# Nanobody design against a bAvd-like protein

The surface that the nanobody covers is mostly helical, with a short loop at one edge, and mixes charged, polar and hydrophobic side chains. It belongs to a bAvd-like domain-containing protein from Desulfobacterales. All structures and binding effects here are computational predictions, with no experimental measurement behind them.

Target sequence: MAKYEHLPIYKKAFELNVYFETIVRGFSRYHKYSLGTELRTSARDAVQLIIRANNTRDKNPILLELREHLEKIKLTIRLCKEVKAFNNFNSFQVAFNLVSDISRQNEGWLKSLRLKKQ

Starting nanobody: QVQLVESGGGLAQAGGSLRLSCAASGRTDNIVTIAWFRQPPGKEREFVAAGLWIGSSTYYADSVKGRFTISRDNAKNTVYLQMNSLKPEDTAVYYCAAVALNSDDPDRLDYYWGQGTQVTVSS

Structure prediction before any mutation:
Amino acid sequence: MAKYEHLPIYKKAFELNVYFETIVRGFSRYHKYSLGTELRTSARDAVQLIIRANNTRDKNPILLELREHLEKIKLTIRLCKEVKAFNNFNSFQVAFNLVSDISRQNEGWLKSLRLKKQ
Amino acid sequence: QVQLVESGGGLAQAGGSLRLSCAASGRTDNIVTIAWFRQPPGKEREFVAAGLWIGSSTYYADSVKGRFTISRDNAKNTVYLQMNSLKPEDTAVYYCAAVALNSDDPDRLDYYWGQGTQVTVSS
């Protein structure tokens, strides 16, 4: 088991990936290969950024990139709600809460790095 | 196929507690999400809480956050909703719901609902 697999932020990001891989199966064909692909790809990229941050000494630039990426994912989730690409009873709420939890943990990680530099 | 059966509803006084159970049976290995919804009298069904079947993540509506807790007993395939600090506005029929993978078609999701259990909170 790789060291990053014990990180709480990694566990949440992995759960987001599993969730998107699953719920995109229920998207209409119109949305599955557009917004659905965007959700799946962006969730995968978030995990990759977390792994890279764990493996890199200067983590700050990578975690700032992750911050911007998570905001993009939130926008895509809201768009999926607005255009009704989400077609089950709680997809928006689950997706948004997962990404928000990852965002809170990323901000905590950034804060801890600033405090250590002091 | 997945079957969901709720239990544990009843009467409570404001400030009291109740614990709802949702027993899942059938092809439970395909479940992705288990959630609780409620339908207050004369209102539309609304989200209460959800948990991922393959993880430990849980989510709550703002109106119940800090008062309600969702949990799972994997050995019994049962999801619980612990409801503390109950308020009269928590009065509703509570439903357990699941999103599951279709075992025959990888491009389909199936949706299951329990029969509902009544929760009544008196002032």
């Amino acid at each position: 088991m790789a060291k990053y697999e014990h990180l709480p932020i990694y566990k949440k990001a992995f759960e987001l990936n599993v969730y998107f891989e699953t719920i995109v199966r229920g998207f209409s064909r119109y949305h599955k290969y557009s917004l659905g692909t965007e959700l799946r790809t962006s969730a995968r990229d978030a995990v990759q950024l977390i792994i890279r941050a764990n493996n890199t000494r200067d983590k700050n630039p990578i975690l700032l990139e992750l911050r911007e990426h998570l905001e993009k994912i939130k926008l895509t989730i809201r768009l999926c709600k607005e255009v009704k690409a989400f077609n089950n009873f709680n997809s928006f709420q689950v997706a948004f809460n997962l990404v928000s939890d990852i965002s809170r943990q990323n901000e905590g990680w950034l804060k801890s790095l600033r405090l250590k530099k002091q | 196929q997945v079957q969901l059966v709720e239990s544990g509803g009843g009467l409570a006084q404001a400030g009291g507690s109740l614990r709802l159970s949702c027993a899942a049976s059938g092809r439970t290995d395909n479940i992705v999400t288990i959630a609780w919804f409620r339908q207050p009298p004369g209102k539309e069904r609304e989200f209460v809480a959800a948990g991922l079947w393959i993880g430990s993540s849980t989510y709550y509506a703002d109106s119940v956050k800090g008062r309600f807790t969702i949990s799972r007993d994997n050995a019994k395939n049962t999801v619980y909703l612990q409801m503390n600090s109950l308020k009269p506005e928590d009065t509703a029929v509570y439903y357990c719901a699941a999103v599951a993978l279709n075992s025959d078609d990888p491009d389909r999701l199936d949706y299951y609902w329990g029969q509902g259990t009544q929760v009544t909170v008196s002032s």

Residues are numbered sequentially along each chain, not by an antibody scheme. Mutations are always in the binder. Each design is built on and compared with the best one so far, called the reference.

## 1. Y59T and N102L

Y59T shrinks a CDR2 side chain and N102L makes a CDR3 position hydrophobic. The starting nanobody has no reliable pose, so the original contacts are unknown. The design ranks worse and is dropped. Its pose is also uncertain, leaving no structural explanation.

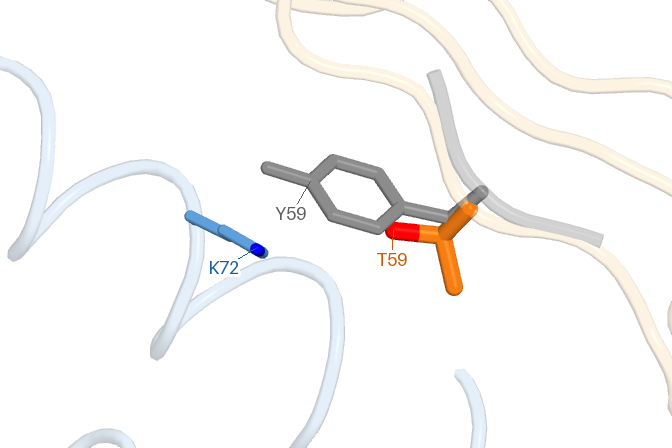
Y59T near target Lys72, with the old binder laid onto the new pose (old side chain gray, new one orange, target residues blue). These views use one predicted model apiece and draw its polar contacts as dashes; the discussion ignores those that don't recur across predictions.

## 2. L52M and L101N

Two leucines without assignable contacts change: L52M in CDR2 and L101N in CDR3. The pair is expected to hurt, and the starting nanobody remains the reference. Again, no dependable pose emerges to show why.

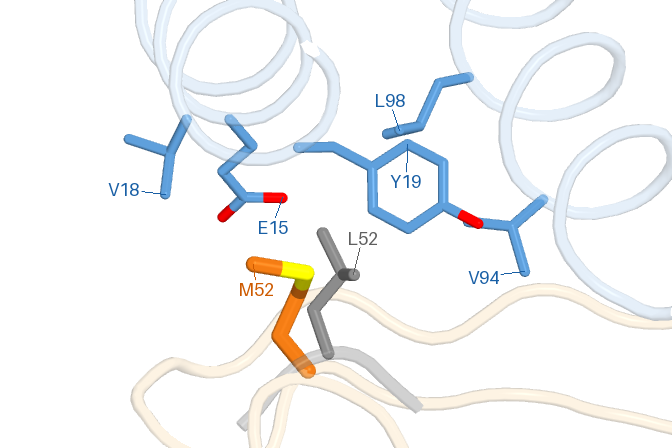
L52M with target Glu15, Tyr19, Val94 and Leu98.

## 3. A97D

A97D puts a carboxylate at the base of CDR3, where the alanine has no known partner. This design is superior by the score and becomes the reference. Binder Asp97 rests against target Asn90 and hydrogen-bonds to it, which may anchor the nanobody in a defined pose.

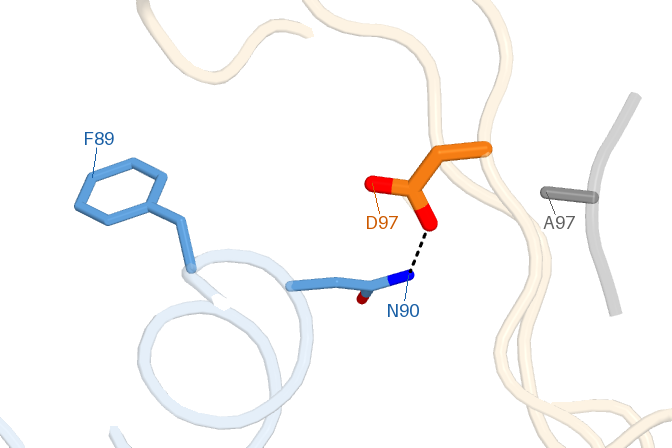
A97D with target Phe89 and Asn90.

## 4. S57Y

S57Y replaces a CDR2 serine that hydrogen-bonds to target Lys12 and Glu15. The mutation is predicted to be very harmful and is rejected. The pose becomes unreliable, probably because a bulky ring cannot reproduce the serine's short-range polar contacts.

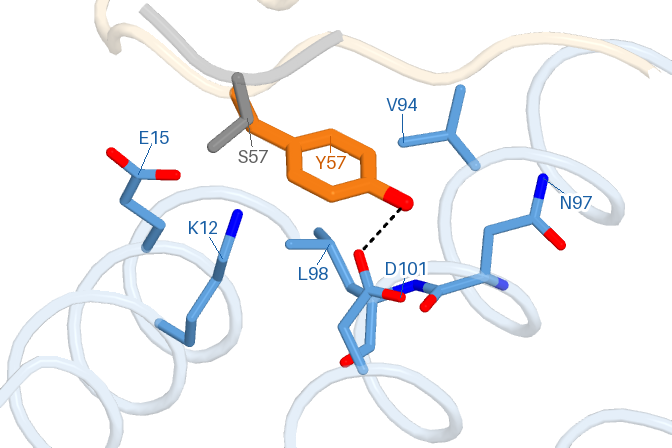
S57Y with nearby target residues, including Lys12 and Glu15.

## 5. P106G, L109K and Y111R

All three mutations lie in CDR3. Pro106 grazes target Arg25, Leu109 lies against target Ile23 and Gly26, and Tyr111 contacts target Asn87 and Asn88, hydrogen-bonding to the former. The design ranks far worse and is discarded. No trustworthy pose remains. Lost packing, greater flexibility and added positive charge could each contribute.

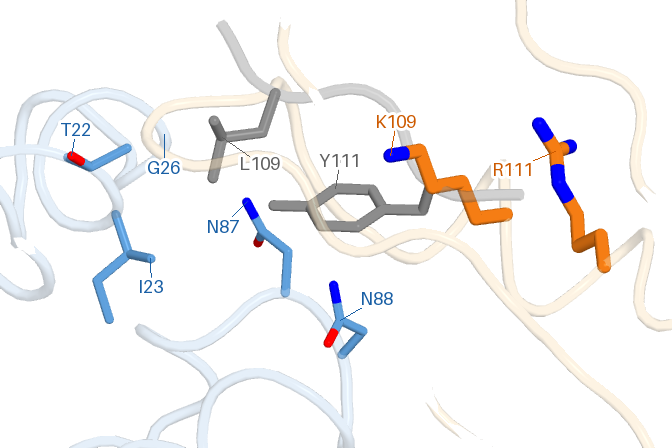
L109K and Y111R laid onto the earlier design's pose, with target Ile23, Gly26, Asn87 and Asn88.

## 6. V32I and T33K

In CDR1, V32I enlarges a residue touching target Tyr19 and Thr22, while T33K replaces one that hydrogen-bonds to target Asn90 and meets Val94. Together they are expected to hurt badly, so the reference stands. The binder loses its defined placement. Crowding is plausible, especially from the long lysine, but neither mutation is tested alone.

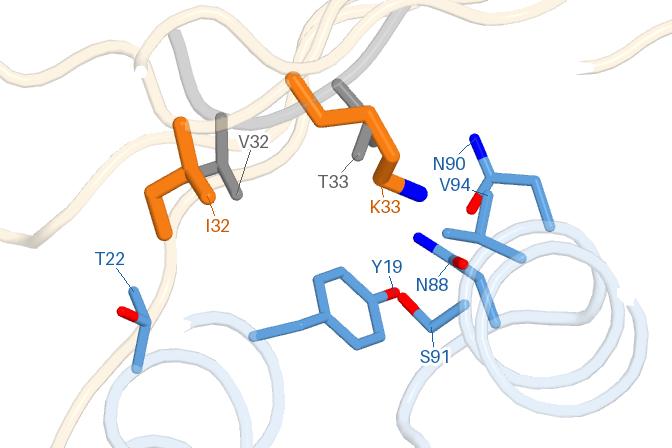
T33K and V32I with target Tyr19, Thr22, Asn90 and Val94.

## 7. D97S

D97S shortens and neutralizes the binder residue that hydrogen-bonds to target Asn90. The result is inferior by the score, and Asp97 stays. With serine the pose is uncertain, suggesting that this reference depends on a carboxylate near Asn90.

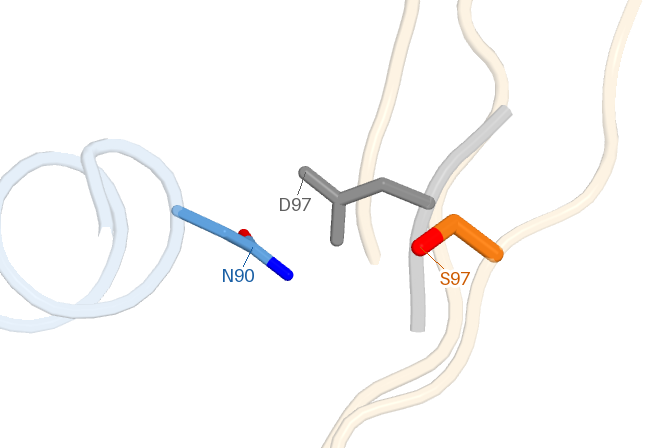
D97S beside target Asn90.

## 8. Y59L

Y59L swaps out the CDR2 ring lying on target Asn97 and Leu98. The design ranks far better and takes over as the reference.

Leu59 keeps both partners and also reaches target Val94. Binder framework residues Phe37 and Phe47 now meet target Gln93 and Asn97, respectively. Binder Ser57 gains a backbone hydrogen bond to target Glu15 but loses its bond to Lys12, and binder Thr33 leaves target Val94. The compact leucine probably fits this hydrophobic patch better and lets the framework settle against the helix.

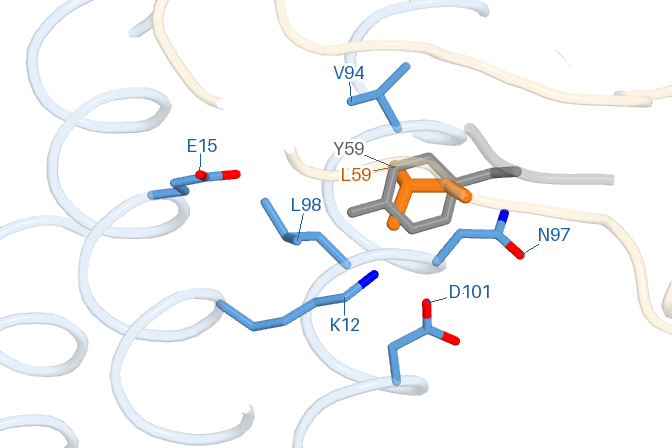
Y59L with target Val94, Asn97 and Leu98.

## 9. D29F and S56D

D29F changes a CDR1 residue with no stable target contact, and S56D a CDR2 residue whose backbone hydrogen-bonds to target Glu15. The pair is predicted to be harmless but offers no gain, so it is not kept. Phe29 finds no partner, and Asp56 retains the backbone bond, which needs no particular side chain. Binder Ser57 also comes to touch target Lys12.

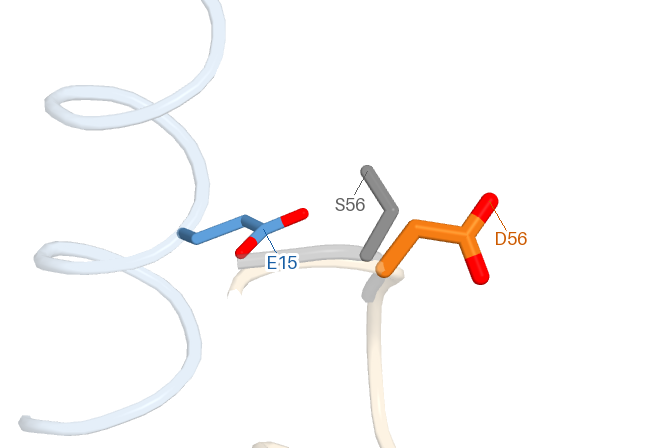
S56D near target Glu15.

## 10. A35T and V99E

A35T alters a CDR1 residue without a lasting contact, and V99E a CDR3 residue that only brushes target Ser91. The combination is expected to help and becomes the reference.

Thr35 hydrogen-bonds to target Asn90. Glu99 lies against target Tyr19 and hydrogen-bonds to it and to Ser91. Binder Tyr111 also bonds to Ser91, giving up target Asn87, while binder Leu109 leaves target Gly26. Both new side chains plausibly satisfy polar groups that the old ones could not, so the credit cannot be divided.

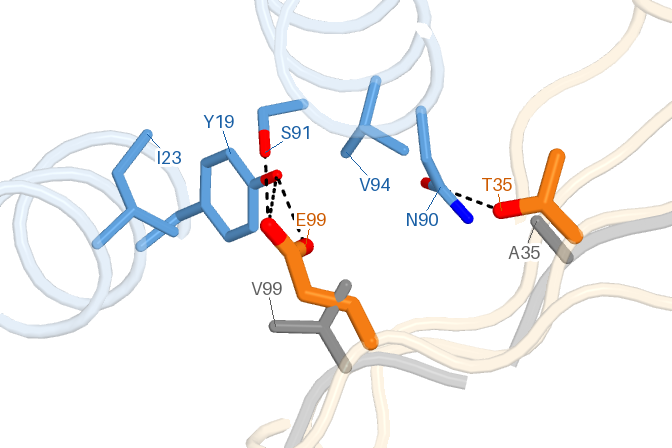
V99E and A35T with target Tyr19, Asn90 and Ser91.

## 11. S56N, S57P and P106V

In CDR2, Ser56 hydrogen-bonds to target Glu15 through its backbone, and Ser57 through both backbone and side chain. In CDR3, the Pro106 backbone bonds to target Arg25. Mutating all three is predicted to be very harmful, and the reference is unchanged.

Val106 keeps its bond, but Asn56 loses contact and Pro57 merely touches Glu15. The salt bridge from binder Lys65 to target Asp101 also disappears. Proline has neither a backbone NH nor a hydroxyl, making it the likeliest cause, though it is not isolated.

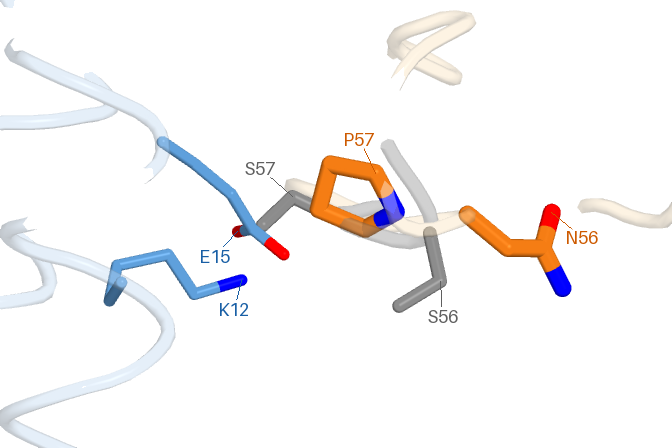
S57P and S56N with target Lys12 and Glu15.

## 12. Y111D

Y111D replaces the CDR3 tyrosine that rests on target Asn88 and hydrogen-bonds to Ser91. The design ranks worse and is set aside. Asp111 nonetheless bonds to target Asn88 and the Phe89 backbone, while binder Asp97 bonds to target Asn90. The contacts alone do not explain the decline, though gathering acidic side chains around one small loop may carry a cost.

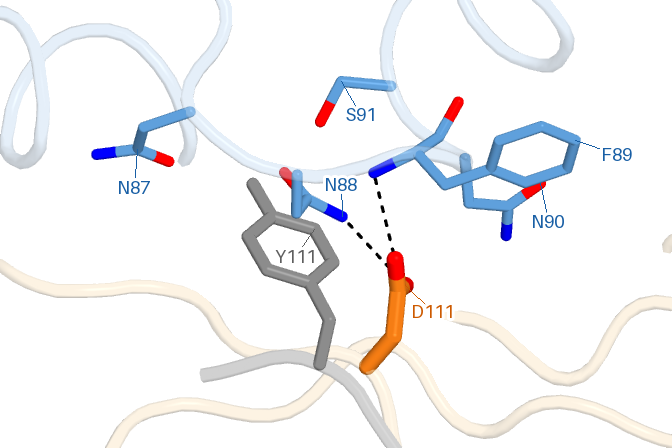
Y111D with target Asn88, Phe89, Asn90 and Ser91.

## 13. L52F

L52F enlarges a CDR2 residue in light contact with target Glu15, Val94 and Leu98. It ranks about level with the reference and is not adopted. Phe52 packs against target Tyr19, Val94 and Leu98, but binder Ile54 leaves target Val18 and the Lys65 salt bridge is lost. Gains and losses appear to cancel.

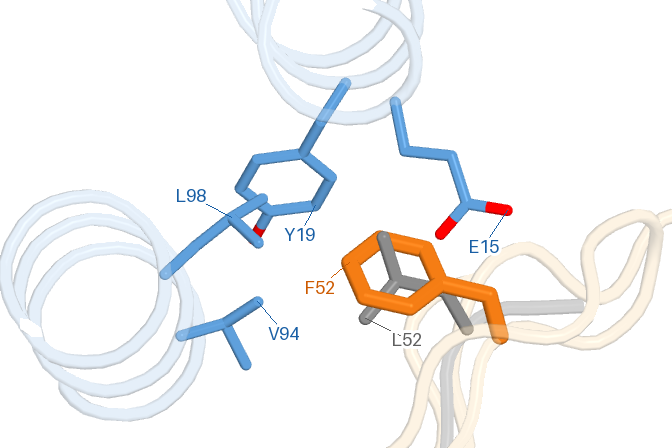
L52F with target Glu15, Tyr19, Val94 and Leu98.

## 14. I54V, L59W and D97Q

In CDR2, Ile54 contacts target Val18 and Tyr19, and Leu59 covers target Val94, Asn97 and Leu98. In CDR3, Asp97 now only grazes target Asn90. The triple mutant is far inferior by the score and is rejected.

Val54 loses contact, and Gln97 only skims the target loop. Trp59 keeps the leucine's partners and hydrogen-bonds to target Asp101, yet binder Phe37 comes away from target Phe89 and Gln93. A large ring at 59 may hold the framework off, as suspected for tyrosine, but the other mutations could share the blame.

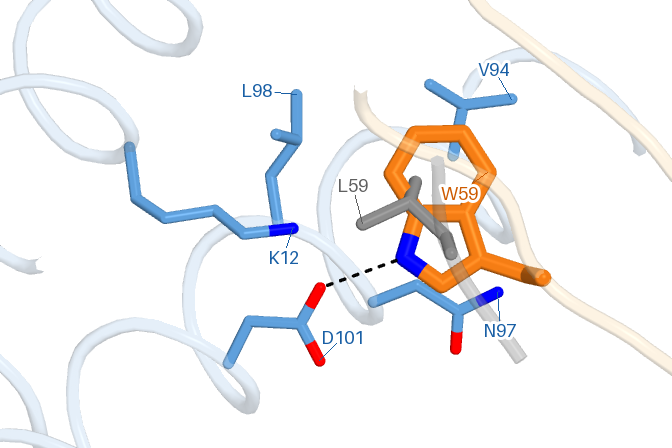
L59W with target Val94, Asn97, Leu98 and Asp101.

## 15. L52F, D97A and Y111D

Two earlier mutations return alongside D97A. Beforehand, Leu52 lightly touches target Glu15, Val94 and Leu98, Asp97 grazes target Asn90, and Tyr111 meets target Asn88 and Ser91. The combination is predicted to be helpful and becomes the reference.

Phe52 packs against target Glu15, Tyr19 and Leu98. Ala97 stays marginal, while Asp111 hydrogen-bonds to target Asn88 and Asn90 and to the backbone of Phe89 and Asn90. Binder Thr35 loses its Asn90 bond. Since neither L52F nor Y111D helps alone, context matters: removing Asp97 may free Asp111 to take over Asn90 without a competing charge.

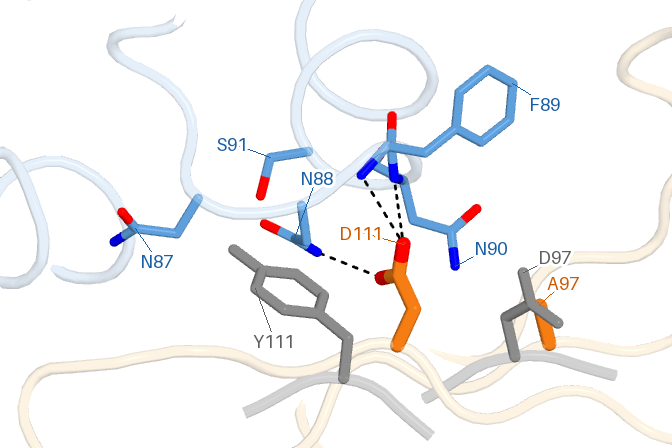
Y111D and D97A with target Asn88, Phe89 and Asn90.

## 16. S56D

S56D now appears alone, at a CDR2 serine in faint contact with target Glu15. The ranking is essentially unchanged, and serine stays. Aspartate makes the same marginal contact, suggesting that this side chain contributes little.

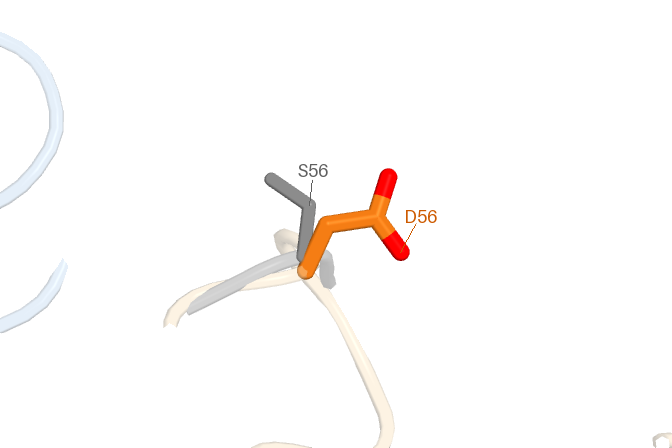
S56D, with no target residue close enough to be drawn.

## 17. I54R and L101R

Arginines replace CDR2 Ile54, which now only brushes target Glu15, and CDR3 Leu101, which has no steady partner. The design is superior by the score and becomes the reference.

The arginines' contacts do not explain this: Arg54 has none that persists, and Arg101 sits near the like charge of target Arg25. The benefit may be indirect, since binder Val32 and Thr33 regain contacts with target Thr22 and Tyr19, respectively, that were lost in design 15.

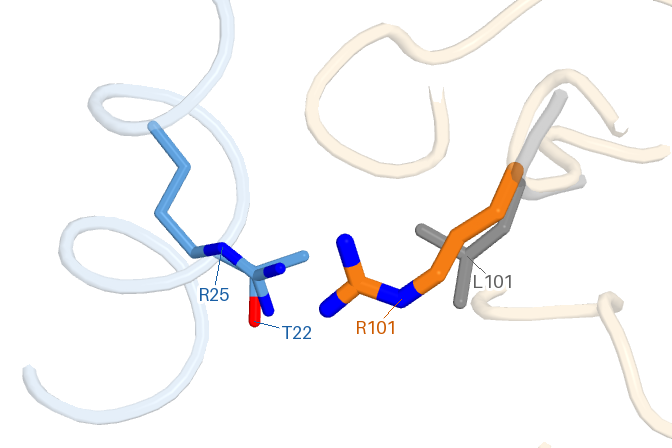
L101R with target Thr22 and Arg25.

## 18. E99L and D111L

Leucines replace two CDR3 carboxylates. Glu99 hydrogen-bonds to target Tyr19, Asn88 and Ser91, and Asp111 to the target stretch from Asn88 to Asn90. The pair is expected to hurt severely and is discarded. The nanobody adopts a different pose, with both leucines on target Leu75 and Leu111 also on Lys72. Losing the polar network probably releases it from its previous site.

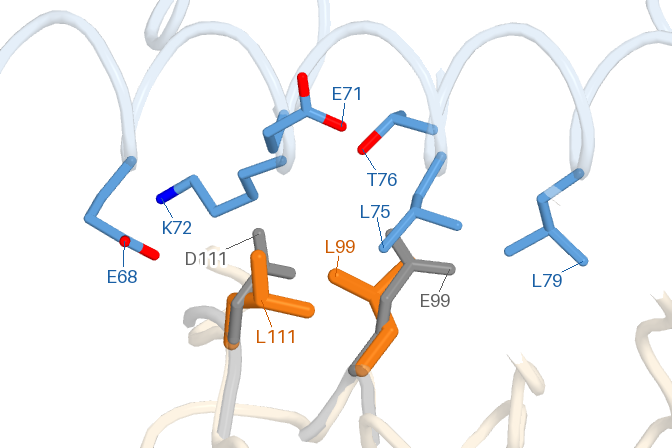
E99L and D111L near target Lys72 and Leu75, with the old binder laid onto the new pose.

## What the predictions favor

Design 17 is the best overall. It ranks far better than the start, has a confidently modelled interface, and carries A35T, L52F, I54R, Y59L, V99E, L101R and Y111D.

Final nanobody: QVQLVESGGGLAQAGGSLRLSCAASGRTDNIVTITWFRQPPGKEREFVAAGFWRGSSTLYADSVKGRFTISRDNAKNTVYLQMNSLKPEDTAVYYCAAEARNSDDPDRLDDYWGQGTQVTVSS

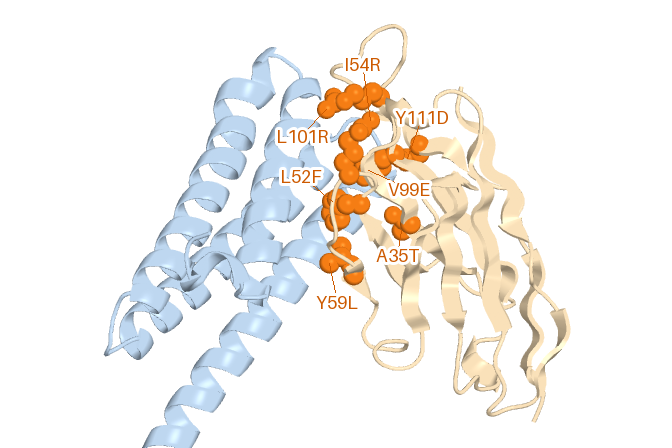
The final complex, with the target pale blue, the binder pale orange and side chains that differ from the start as orange spheres.

The predictions favor hydrogen-bond acceptors facing target Tyr19 and the stretch from Asn88 to Ser91, supplied by binder Glu99 and Asp111. An aspartate at 97 helps early, but alanine appears preferable there once Asp111 is present.

On the target patch around Val94, Asn97 and Leu98, they favor a medium-sized hydrophobic residue, Leu59. Phe52 packs alongside, though it gives no gain alone, and framework Phe37 and Phe47 lie against the helix. Target Lys12 and Glu15 suit a small hydrogen-bond donor, Ser57. At the edges, binder Asp62, Lys65 and Asp107 form modelled salt bridges with target Arg104, Asp101 and Arg25, respectively, though no design mutates them.

The predictions argue against tyrosine or proline at binder position 57, large rings at 59, enlarging 32 and 33 together, and replacing both CDR3 carboxylates with leucine. Several of these warnings come from combined mutations, so they are less certain for any single position.